# Side-chain edits in a minibinder against a type I restriction-modification specificity protein

The target is a bacterial protein containing a type I restriction-modification DNA specificity domain, and the sequence used may be only part of it. The binding site is mostly helical, with a short stretch of loop alongside.

Target sequence: MAHLFTENGVPLLRGQNVLPGRIDLTDSKFISQQTHNLWKKSALRGGDIVIVRVGYPGTSAVVPKDFGAANAASLVVVRPNSSCVDSDFMCWVLLSDIGRRQVKAALVGGAQQVINIGTAASLLLPVPAKNEQRAIAGALSDVDALLGAQDRLIAKKRVLKQAAMQQLLTGQTRLPGFHGEWEVKRLGDLAKIQRGASPRPIDSPVWFDDNSLIGWVRISDVTRSGMFLIETTQRLSPLGVEHSRPVATGSLIMSICATVGRPIITHIDVCIHDGFVVFDNLQTDQRFLYYVLKWIEPDWSKHGQTGSQMNLNTGLINGTRISLPPLAEQTAIAEVLTEMDAELVGLEQRREKTRALKQAMMQELLTGRTRLVRPQEATT

Starting minibinder, 64 residues: GLTADEESFLFIFRQGYDTRQAMAAGEKSITLDQSGYDMTDDYKQLAQELADWYATQDMKVRLT

A model of the two together, with the target as the first chain:
């Protein structure tokens, strides 16, 4: 098989090229036109549905009408009877709970996590009139396209924020009205940096109390959060707090293990374990320092790493040098970057709302619970 | 009677269907009467966001 691949030519689609509702040619393999002409049984046509067999079995997409020549390997290819079934509608059903439950049930009965042609042929679909199929599929596809546009906007805004961070946090571009001299200082001169502590033994239930208001910070709480830590999945009892490092609401903390160098600002009272540090007695704007730490997070090795040890510790952090402007400029920079983050958070929340609304539409429209009402034509 | 969610679904469908029909006919704009639908605020916002998205596809959708 691999000896027939070419650098360009006819795309050869495999499971990795099939995403829910779309075909992704990134890292696509190709075959020659001659090979494609020999492989007639797996030659794709516009309107065909390709279904993933293994990995994420049941994941499906429609081959676009204008896709051009393409072939398939290790996929189930379904060619619907176009007089009865709209391909886009059928694909939406396959991607819905209706299709997914049937695929899941078929896999439980077998020893393999693989769909075959027999399994695909046994799937049951609702089949309303074809004009209703098209209307349902069209509405869902438009909301899905809106989701795609939202994703692209979010990606663009993230790139713009990264560029703003590079320009403003380095002084390459300065906000209007700021002329003060930038200074290089060690983090240890800008904050009192202290490591957390864990109660021992940590697996004892005596340390934890789900009714407490004092959070126990875990890496997963930080990695799923943005700039502000507003909740934790665990909480400490008063005894647990006595054997840990309490950190008040409004404190800058940073992870030093697992996810190395990830800063966050607390919005609840917490305790931190020894995989975190807290920055107390700040001589900087707090949000400015947060963004500086975000800026250097991917590359802590450039900021004072010594020897072969790769763990982040308070000695390395204290010795890390940053360049910073006078306080008024720090605050102005932080305000710009915070506004960009607030915009991104709002866009991400809106996208998640749109996704939830699409799922509600799928539930109503693919089951036939809500039928379409067509406008009365005025003259006919 | 229909719930606000059900009326919202119906309007979003009508918007999509009528807009696609107009685009297929070569039209560059359409006006849709939203005022007869008792929609939730979430679906009102979705309808407007879809209209804005159609504008990027060279199709002006005005909701009244």
């Amino acid at each position: 098989m691999a000896h027939l691949f070419t650098e360009n030519g006819v795309p050869l689609l495999r499971g990795q090229n099939v995403l829910p509702g779309r075909i992704d040619l990134t890292d696509s393999k190709f075959i020659s036109q001659q090979t494609h002409n020999l492989w007639k049984k797996s030659a794709l046509r516009g309107g065909d549905i390709v279904i993933v067999r293994v990995g994420y079995p049941g994941t499906s997409a429609v081959v676009p009408k204008d896709f051009g020549a393409a072939n398939a390997a290790s996929l189930v290819v379904v060619r619907p009877n176009s007089s009865c079934v709209d391909s886009d509608f059928m694909c939406w059903v396959l991607l819905s709970d209706i299709g997914r439950r049937q695929v899941k049930a078929a896999l439980v009965g077998g020893a393999q996590q693989v769909i075959n042609i027999g399994t695909a042929a046994s799937l049951l679909l609702p089949v309303p009139a074809k004009n209703e199929q098209r209307a349902i599929a069209g509405a869902l596809s438009d909301v899905d396209a809106l989701l795609g546009a939202q994703d692209r906007l979010i990606a663009k805004k993230r790139v713009l924020k990264q560029a703003a961070m590079q320009q403003l946090l380095t002084g390459q571009t300065r906000l209007p009205g700021f002329h003060g001299e930038w200074e290089v200082k060690r983090l240890g001169d800008l904050a009192k940096i202290q490591r957390g502590a864990s109660p021992r033994p940590i697996d004892s239930p005596v340390w934890f109390d789900d009714n407490s208001l004092i959070g126990w910070v875990r890496i997963s709480d930080v990695t799923r959060s943005g700039m502000f830590l507003i909740e934790t999945t665990q909480r400490l009892s008063p005894l647990g707090v006595e054997h840990s490092r309490p950190v008040a609401t409004g404190s800058l903390i940073m992870s030093i293990c697992a996810t190395v160098g990830r800063p966050i600002i607390t919005h609840i009272d917490v305790c931190i374990h020894d995989g975190f540090v807290v920055f107390d007695n700040l001589q900087t704007d707090q949000r400015f320092l947060y963004y500086v730490l975000k800026w250097i997070e991917p590359d802590w090795s450039k900021h004072g790493q010594t020897g072969s040890q790769m763990n982040l510790n308070t000695g390395l952090i204290n010795g890390t040098r940053i360049s910073l402007p006078p306080l008024a400029e720090q605050t102005a920079i932080a305000e710009v970057l915070t506004e960009m983050d607030a915009e991104l958070v709002g866009l991400e929340q809106r996208r998640e709302k749109t996704r939830a609304l699409k799922q509600a539409m799928m539930q109503e429209l693919l089951t036939g619970r809500t039928r379409l009402v067509r406008p009365q034509e005025a003259t006919t | 009677g229909l719930t606000a969610d059900e009326e919202s679904f119906l309007f979003i469908f009508r918007q999509g269907y009528d807009t696609r029909q107009a685009m297929a006919a070569g039209e560059k704009s359409i006006t849709l009467d939203q005022s007869g639908y008792d929609m939730t605020d979430d679906y009102k916002q979705l309808a407007q966001e879809l209209a804005d998205w159609y504008a990027t596809q060279d199709m002006k959708v005005r909701l009244t």

Every structure and binding outcome described here is a computational prediction, and none has been measured.

## 1. p.Asp42Leu

What happens when p.Asp42Leu puts leucine into helix 2 of the starting binder?

Predicted affinity decreases sharply. The original aspartate lies against target Lys353 and Leu357 and forms a salt bridge with the lysine. Leucine cannot pair with that charge, which may explain the loss, but the variant cannot be placed reliably on the target.

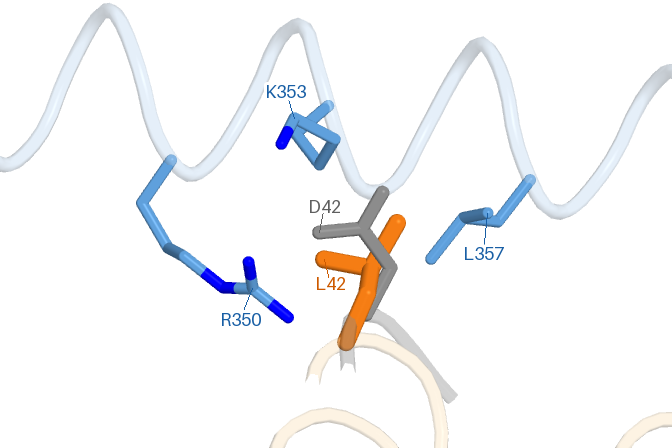
The p.Asp42Leu variant is laid onto the earlier design's pose, with the old side chain gray, the new one orange, and target Arg350, Lys353 and Leu357 blue. The close-ups each come from a single predicted structure, whose polar contacts are dashed; the description keeps to bonds found in a majority of the models.

## 2. p.Asp42Thr

How does a small polar residue, p.Asp42Thr, fare at the same position?

The calculation disfavors it relative to the start. Its binding arrangement is uncertain, but threonine is uncharged, so polarity alone seems not to replace the salt bridge to target Lys353.

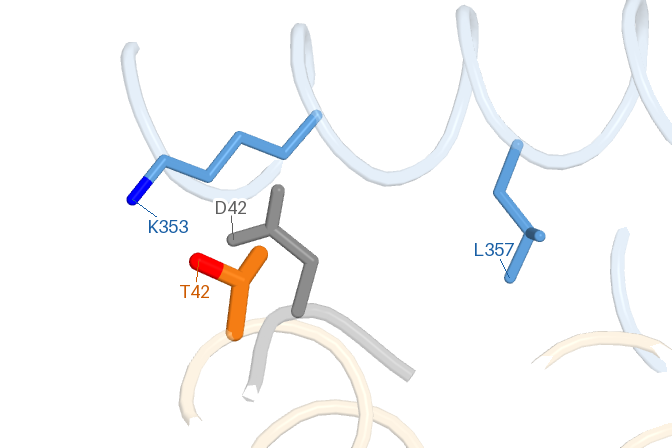
The p.Asp42Thr edit appears beside target Lys353 and Leu357.

## 3. p.Glu49Tyr

Farther along helix 2, what does p.Glu49Tyr do?

Computed binding goes down. Glutamate touches target Leu146 and Arg350, making a salt bridge with the arginine. Losing that charge is a plausible cause, although no dependable model shows where tyrosine would sit.

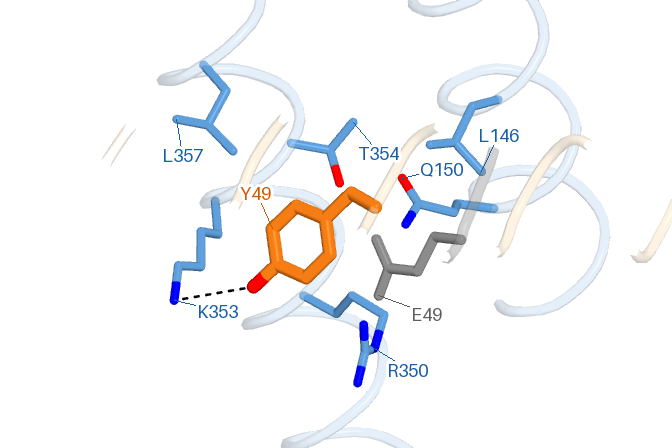
Target Leu146, Gln150, Arg350, Lys353, Thr354 and Leu357 are drawn around p.Glu49Tyr.

## 4. p.Glu49Leu

What is the effect of an aliphatic side chain there, p.Glu49Leu?

It is expected to hurt, and the start remains the best design so far. Leucine could in principle suit target Leu146, but it offers Arg350 no opposite charge. The modelled placement is again too uncertain to reveal new contacts.

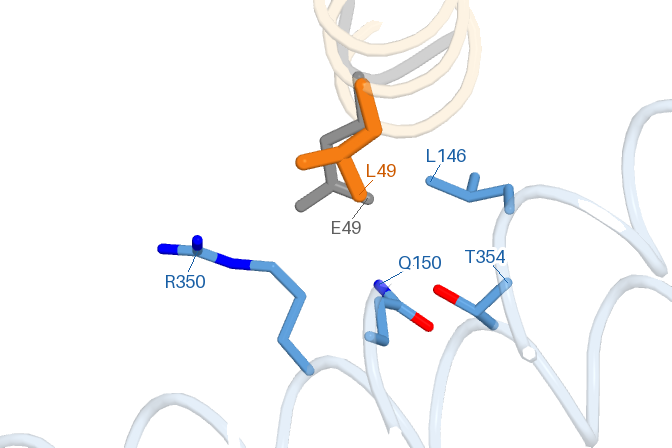
The p.Glu49Leu edit is shown with target Leu146, Gln150, Arg350 and Thr354.

## 5. p.Gly16Leu

How does the binder respond to p.Gly16Leu in helix 1?

The modelled interface improves, and the edit is carried forward. Glycine only grazes target Asp142, whereas leucine reaches a nonpolar patch formed by target Ala139, Val143 and Met361. Covering this patch probably provides the benefit, and leucine also generally suits helices better than glycine.

Nearby contacts adjust. Binder Arg20 settles against target Asp142 but loses its hydrogen bond to the target's Gly138 backbone, and binder Leu46 reaches target Thr354. Binder Ile12 and Asp42 lose contact with target Met361 and Leu357, respectively.

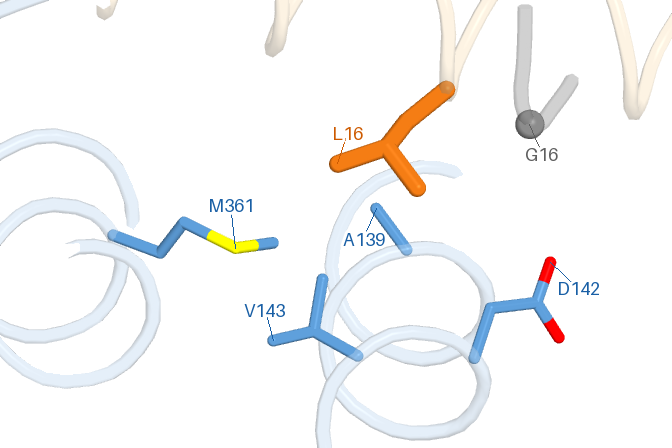
The p.Gly16Leu edit is drawn with target Ala139, Asp142, Val143 and Met361.

## 6. p.Arg20Tyr

With Leu16 in the binder, what follows from p.Arg20Tyr, one helical turn away?

Computed binding falls far below that of the best design so far. Arginine rests against target Gly138 and Asp142 and forms a salt bridge with the aspartate. Neutral tyrosine cannot keep that bridge, a likely cost, though the variant has no trustworthy bound model.

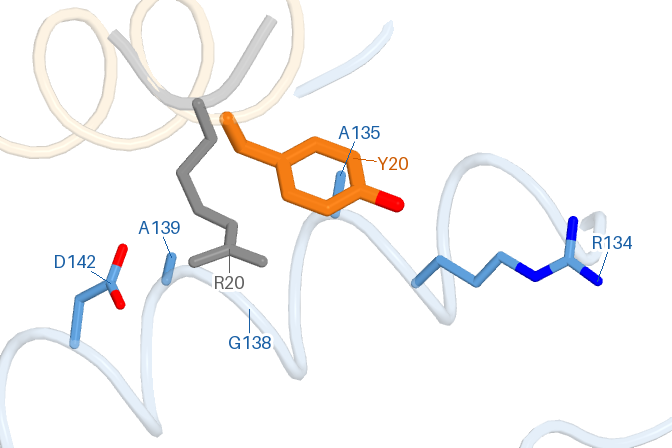
Target Arg134, Ala135, Gly138, Ala139 and Asp142 accompany p.Arg20Tyr.

## 7. p.Leu10Tyr

What does a larger residue earlier in helix 1, p.Leu10Tyr, bring?

Predicted affinity decreases. Leucine only brushes target Thr370 and Arg374, and tyrosine makes no lasting contact with the target. Such marginal contacts do not explain the result.

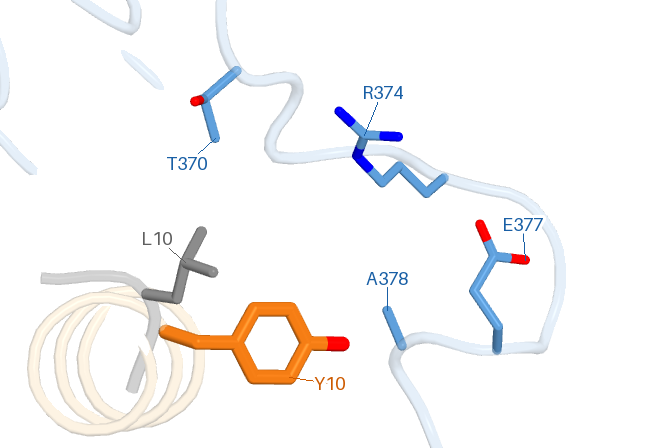
The p.Leu10Tyr edit appears with target Thr370, Arg374, Glu377 and Ala378.

## 8. p.Glu49Asp

What happens when p.Glu49Asp shortens this acidic side chain in helix 2?

The calculation favors it, so Asp49 joins Leu16 in the best design so far. Before the edit, glutamate hydrogen-bonds to target Gln150 and both lies against and forms a salt bridge with target Arg350. Of these, aspartate keeps only the salt bridge.

Set beside the tyrosine and leucine variants, this suggests that negative charge is what matters here. The contacts leave unclear why the shorter acid does better.

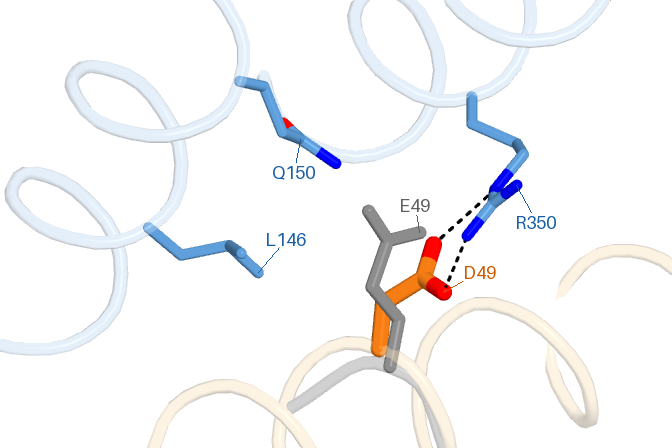
The p.Glu49Asp edit is shown near target Leu146, Gln150 and Arg350.

## 9. p.Asp42Ile

In this updated binder, how does p.Asp42Ile fare in helix 2?

The modelled interface deteriorates greatly. Isoleucine still touches target Lys353, but the salt bridge is gone. Leucine, threonine and isoleucine all remove the charge and all lose ground, which points to the ion pair as this position's main contribution.

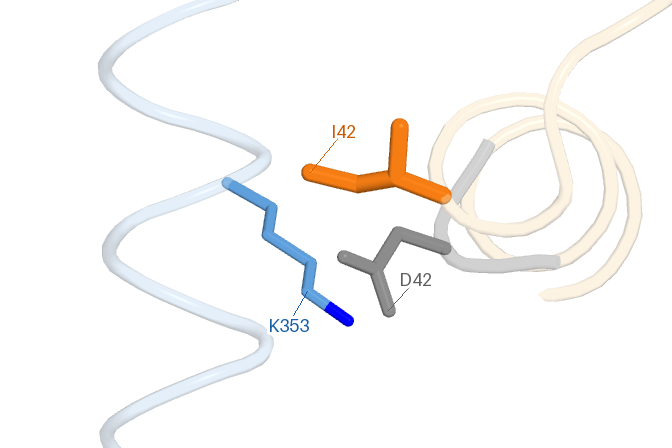
Target Lys353 is drawn beside p.Asp42Ile.

## 10. p.Leu16His

What does p.Leu16His do by placing a polar ring in helix 1?

Computed binding goes down, so leucine stays. Histidine keeps contact with target Ala139, adds Gly138 and hydrogen-bonds to Asp142, but gives up Val143 and Met361.

The whole binder also shifts. Among other changes, its Phe13 leaves target Met361 and Thr370 for Ala135, while target Leu357 loses binder Phe9 and gains binder Asp42 and Tyr43. The new contacts apparently fail to repay the lost nonpolar packing.

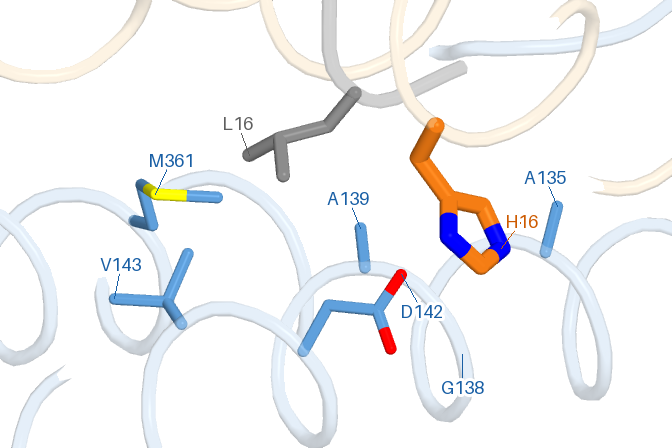
The p.Leu16His edit appears among target Ala135, Gly138, Ala139, Asp142, Val143 and Met361.

## 11. p.Leu46Tyr

How does p.Leu46Tyr, on the target-facing side of helix 2, affect the design?

It is strongly disfavored by the calculation. Leucine contacts target Lys353, Thr354 and Leu357. Tyrosine loses the lysine but extends to target Val143, Leu146 and Met361. Elsewhere, binder Asp18 gains a salt bridge to target Arg374, and binder Phe9 leaves target Leu357.

Wider contact need not mean a better fit: the ring may crowd this nonpolar region or bury its hydroxyl without a partner.

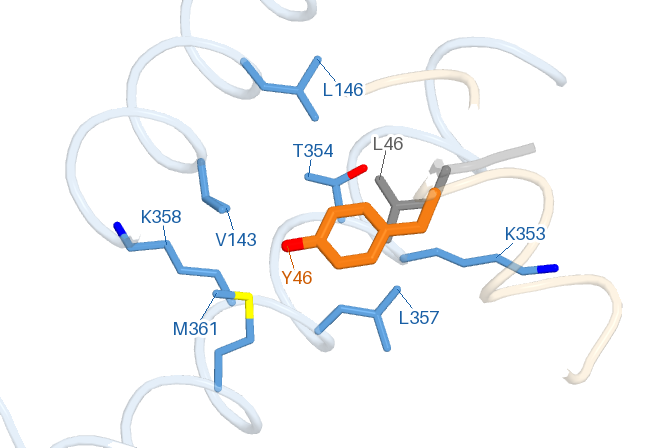
Target Val143, Leu146, Lys353, Thr354, Leu357, Lys358 and Met361 are shown around p.Leu46Tyr.

## 12. p.Tyr54Thr

What results when p.Tyr54Thr swaps one hydroxyl-bearing residue for another in helix 2?

Predicted affinity decreases steeply. Tyrosine lies against target Asp142 and hydrogen-bonds to it, while threonine, presumably too short, makes no persistent target contact. Binder Arg20 also loses its packing against that aspartate, although binder Leu50 gains target Val143.

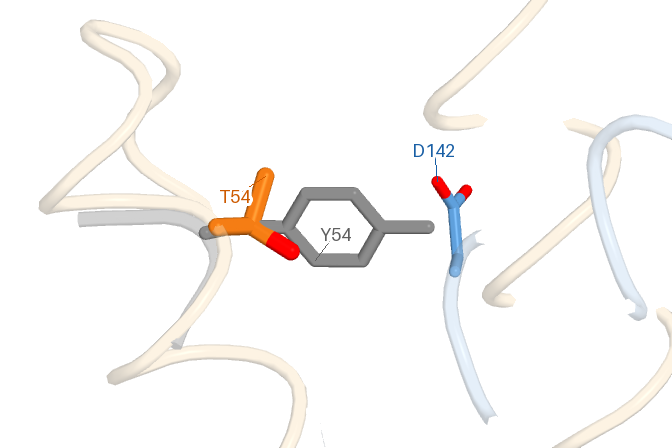
The p.Tyr54Thr edit is drawn with target Asp142.

## 13. p.Tyr54Trp

How does a larger aromatic residue, p.Tyr54Trp, perform there?

It is expected to hurt badly. Tryptophan stays against target Asp142 but lacks the hydrogen bond. Both replacements lose this bond, suggesting that the placement of tyrosine's hydroxyl matters more than bulk.

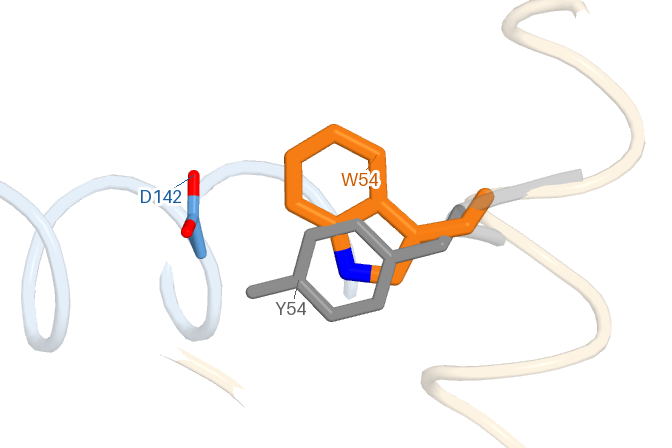
Target Asp142 appears next to p.Tyr54Trp.

## 14. p.Phe13Leu

Back in helix 1, what is the effect of p.Phe13Leu?

Computed binding goes up substantially, and Leu13 is kept alongside Leu16 and Asp49. Phenylalanine spreads across target Met361, Glu364, Leu365, Thr370 and Leu372, whereas leucine touches just Met361 and Leu365. Binder Leu46 also loses target Thr354.

The contacts alone do not account for the gain. Perhaps the smaller side chain fits the nonpolar surface with less strain.

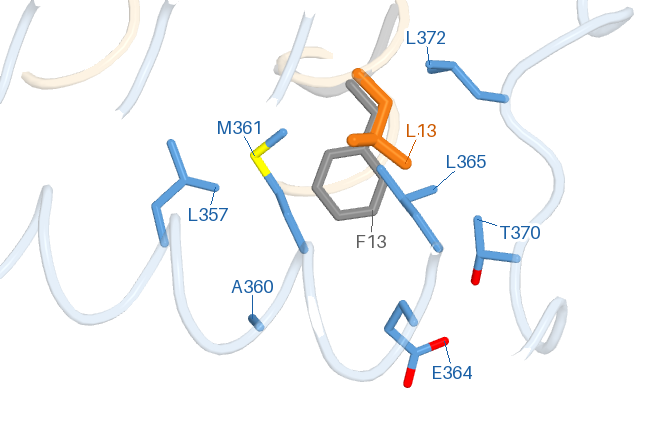
The p.Phe13Leu edit is shown with target Leu357, Ala360, Met361, Glu364, Leu365, Thr370 and Leu372.

## 15. p.Leu50Ala

What does a smaller side chain do in helix 2, with p.Leu50Ala?

The modelled interface deteriorates severely. Leucine sits against target Leu146, which alanine scarcely reaches, probably leaving a gap. Binder Arg20 also loses a hydrogen bond to the target's Gly138 backbone, present again in the best design so far. Target Arg374 gains a salt bridge with binder Asp18 but comes close to the like charge of binder Arg14.

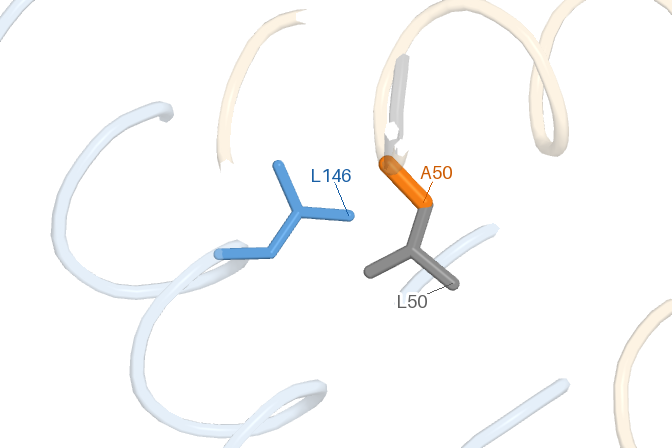
The p.Leu50Ala edit appears beside target Leu146.

## 16. p.Tyr37Leu

What happens with p.Tyr37Leu, in a binder loop?

Predicted affinity is essentially unchanged, and the edit is not kept. Neither side chain contacts the target consistently, which fits the neutral result. Elsewhere, binder Leu46 regains target Thr354, and binder Arg14 approaches the similarly charged target Arg374.

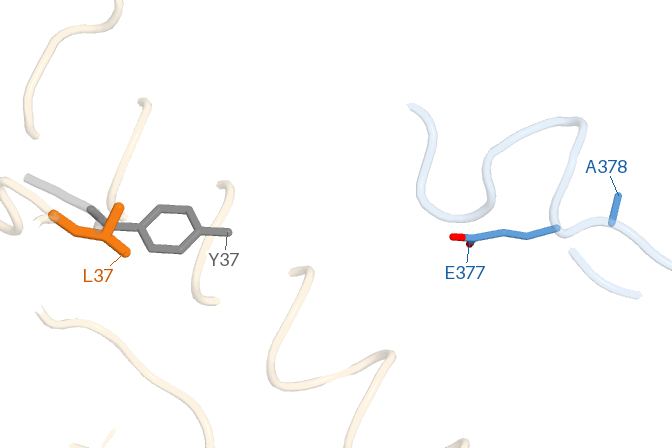
Target Glu377 and Ala378 are drawn with p.Tyr37Leu.

## The overall best design

The best design carries p.Phe13Leu/p.Gly16Leu/p.Glu49Asp, and its computed binding is far better than that of the start. Its interface is predicted with confidence.

Final sequence: GLTADEESFLFILRQLYDTRQAMAAGEKSITLDQSGYDMTDDYKQLAQDLADWYATQDMKVRLT

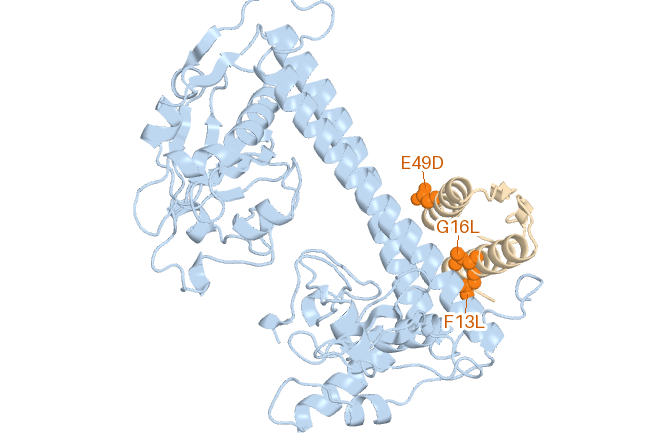
The whole complex shows the target in pale blue and the binder in pale orange, with the side chains of p.Phe13Leu/p.Gly16Leu/p.Glu49Asp as orange spheres.

## What this target wants from a binder

The predictions favor a nonpolar center built from medium-sized side chains. Binder Leu13 and Leu16 cover target Ala139, Val143, Met361 and Leu365, while binder Leu46 and Leu50 meet target Leu357 and Leu146. Binder Phe9, Ile12, Tyr17, Gln45 and Trp53 add packing, though no variant tests them.

Around this center, the predictions favor matched polar partners. Binder Asp42 pairs with target Lys353, and binder Asp49, preferred over glutamate, pairs with target Arg350. Target Asp142 takes a salt bridge from binder Arg20 and a hydrogen bond from binder Tyr54.

The calculations argue against neutralizing binder positions 20, 42 or 49, replacing Tyr54, or leaving very small residues at 16 or 50. They also discourage adding bulk for its own sake: at positions 10, 13, 16 and 46, leucine is favored over the aromatic side chain compared with it.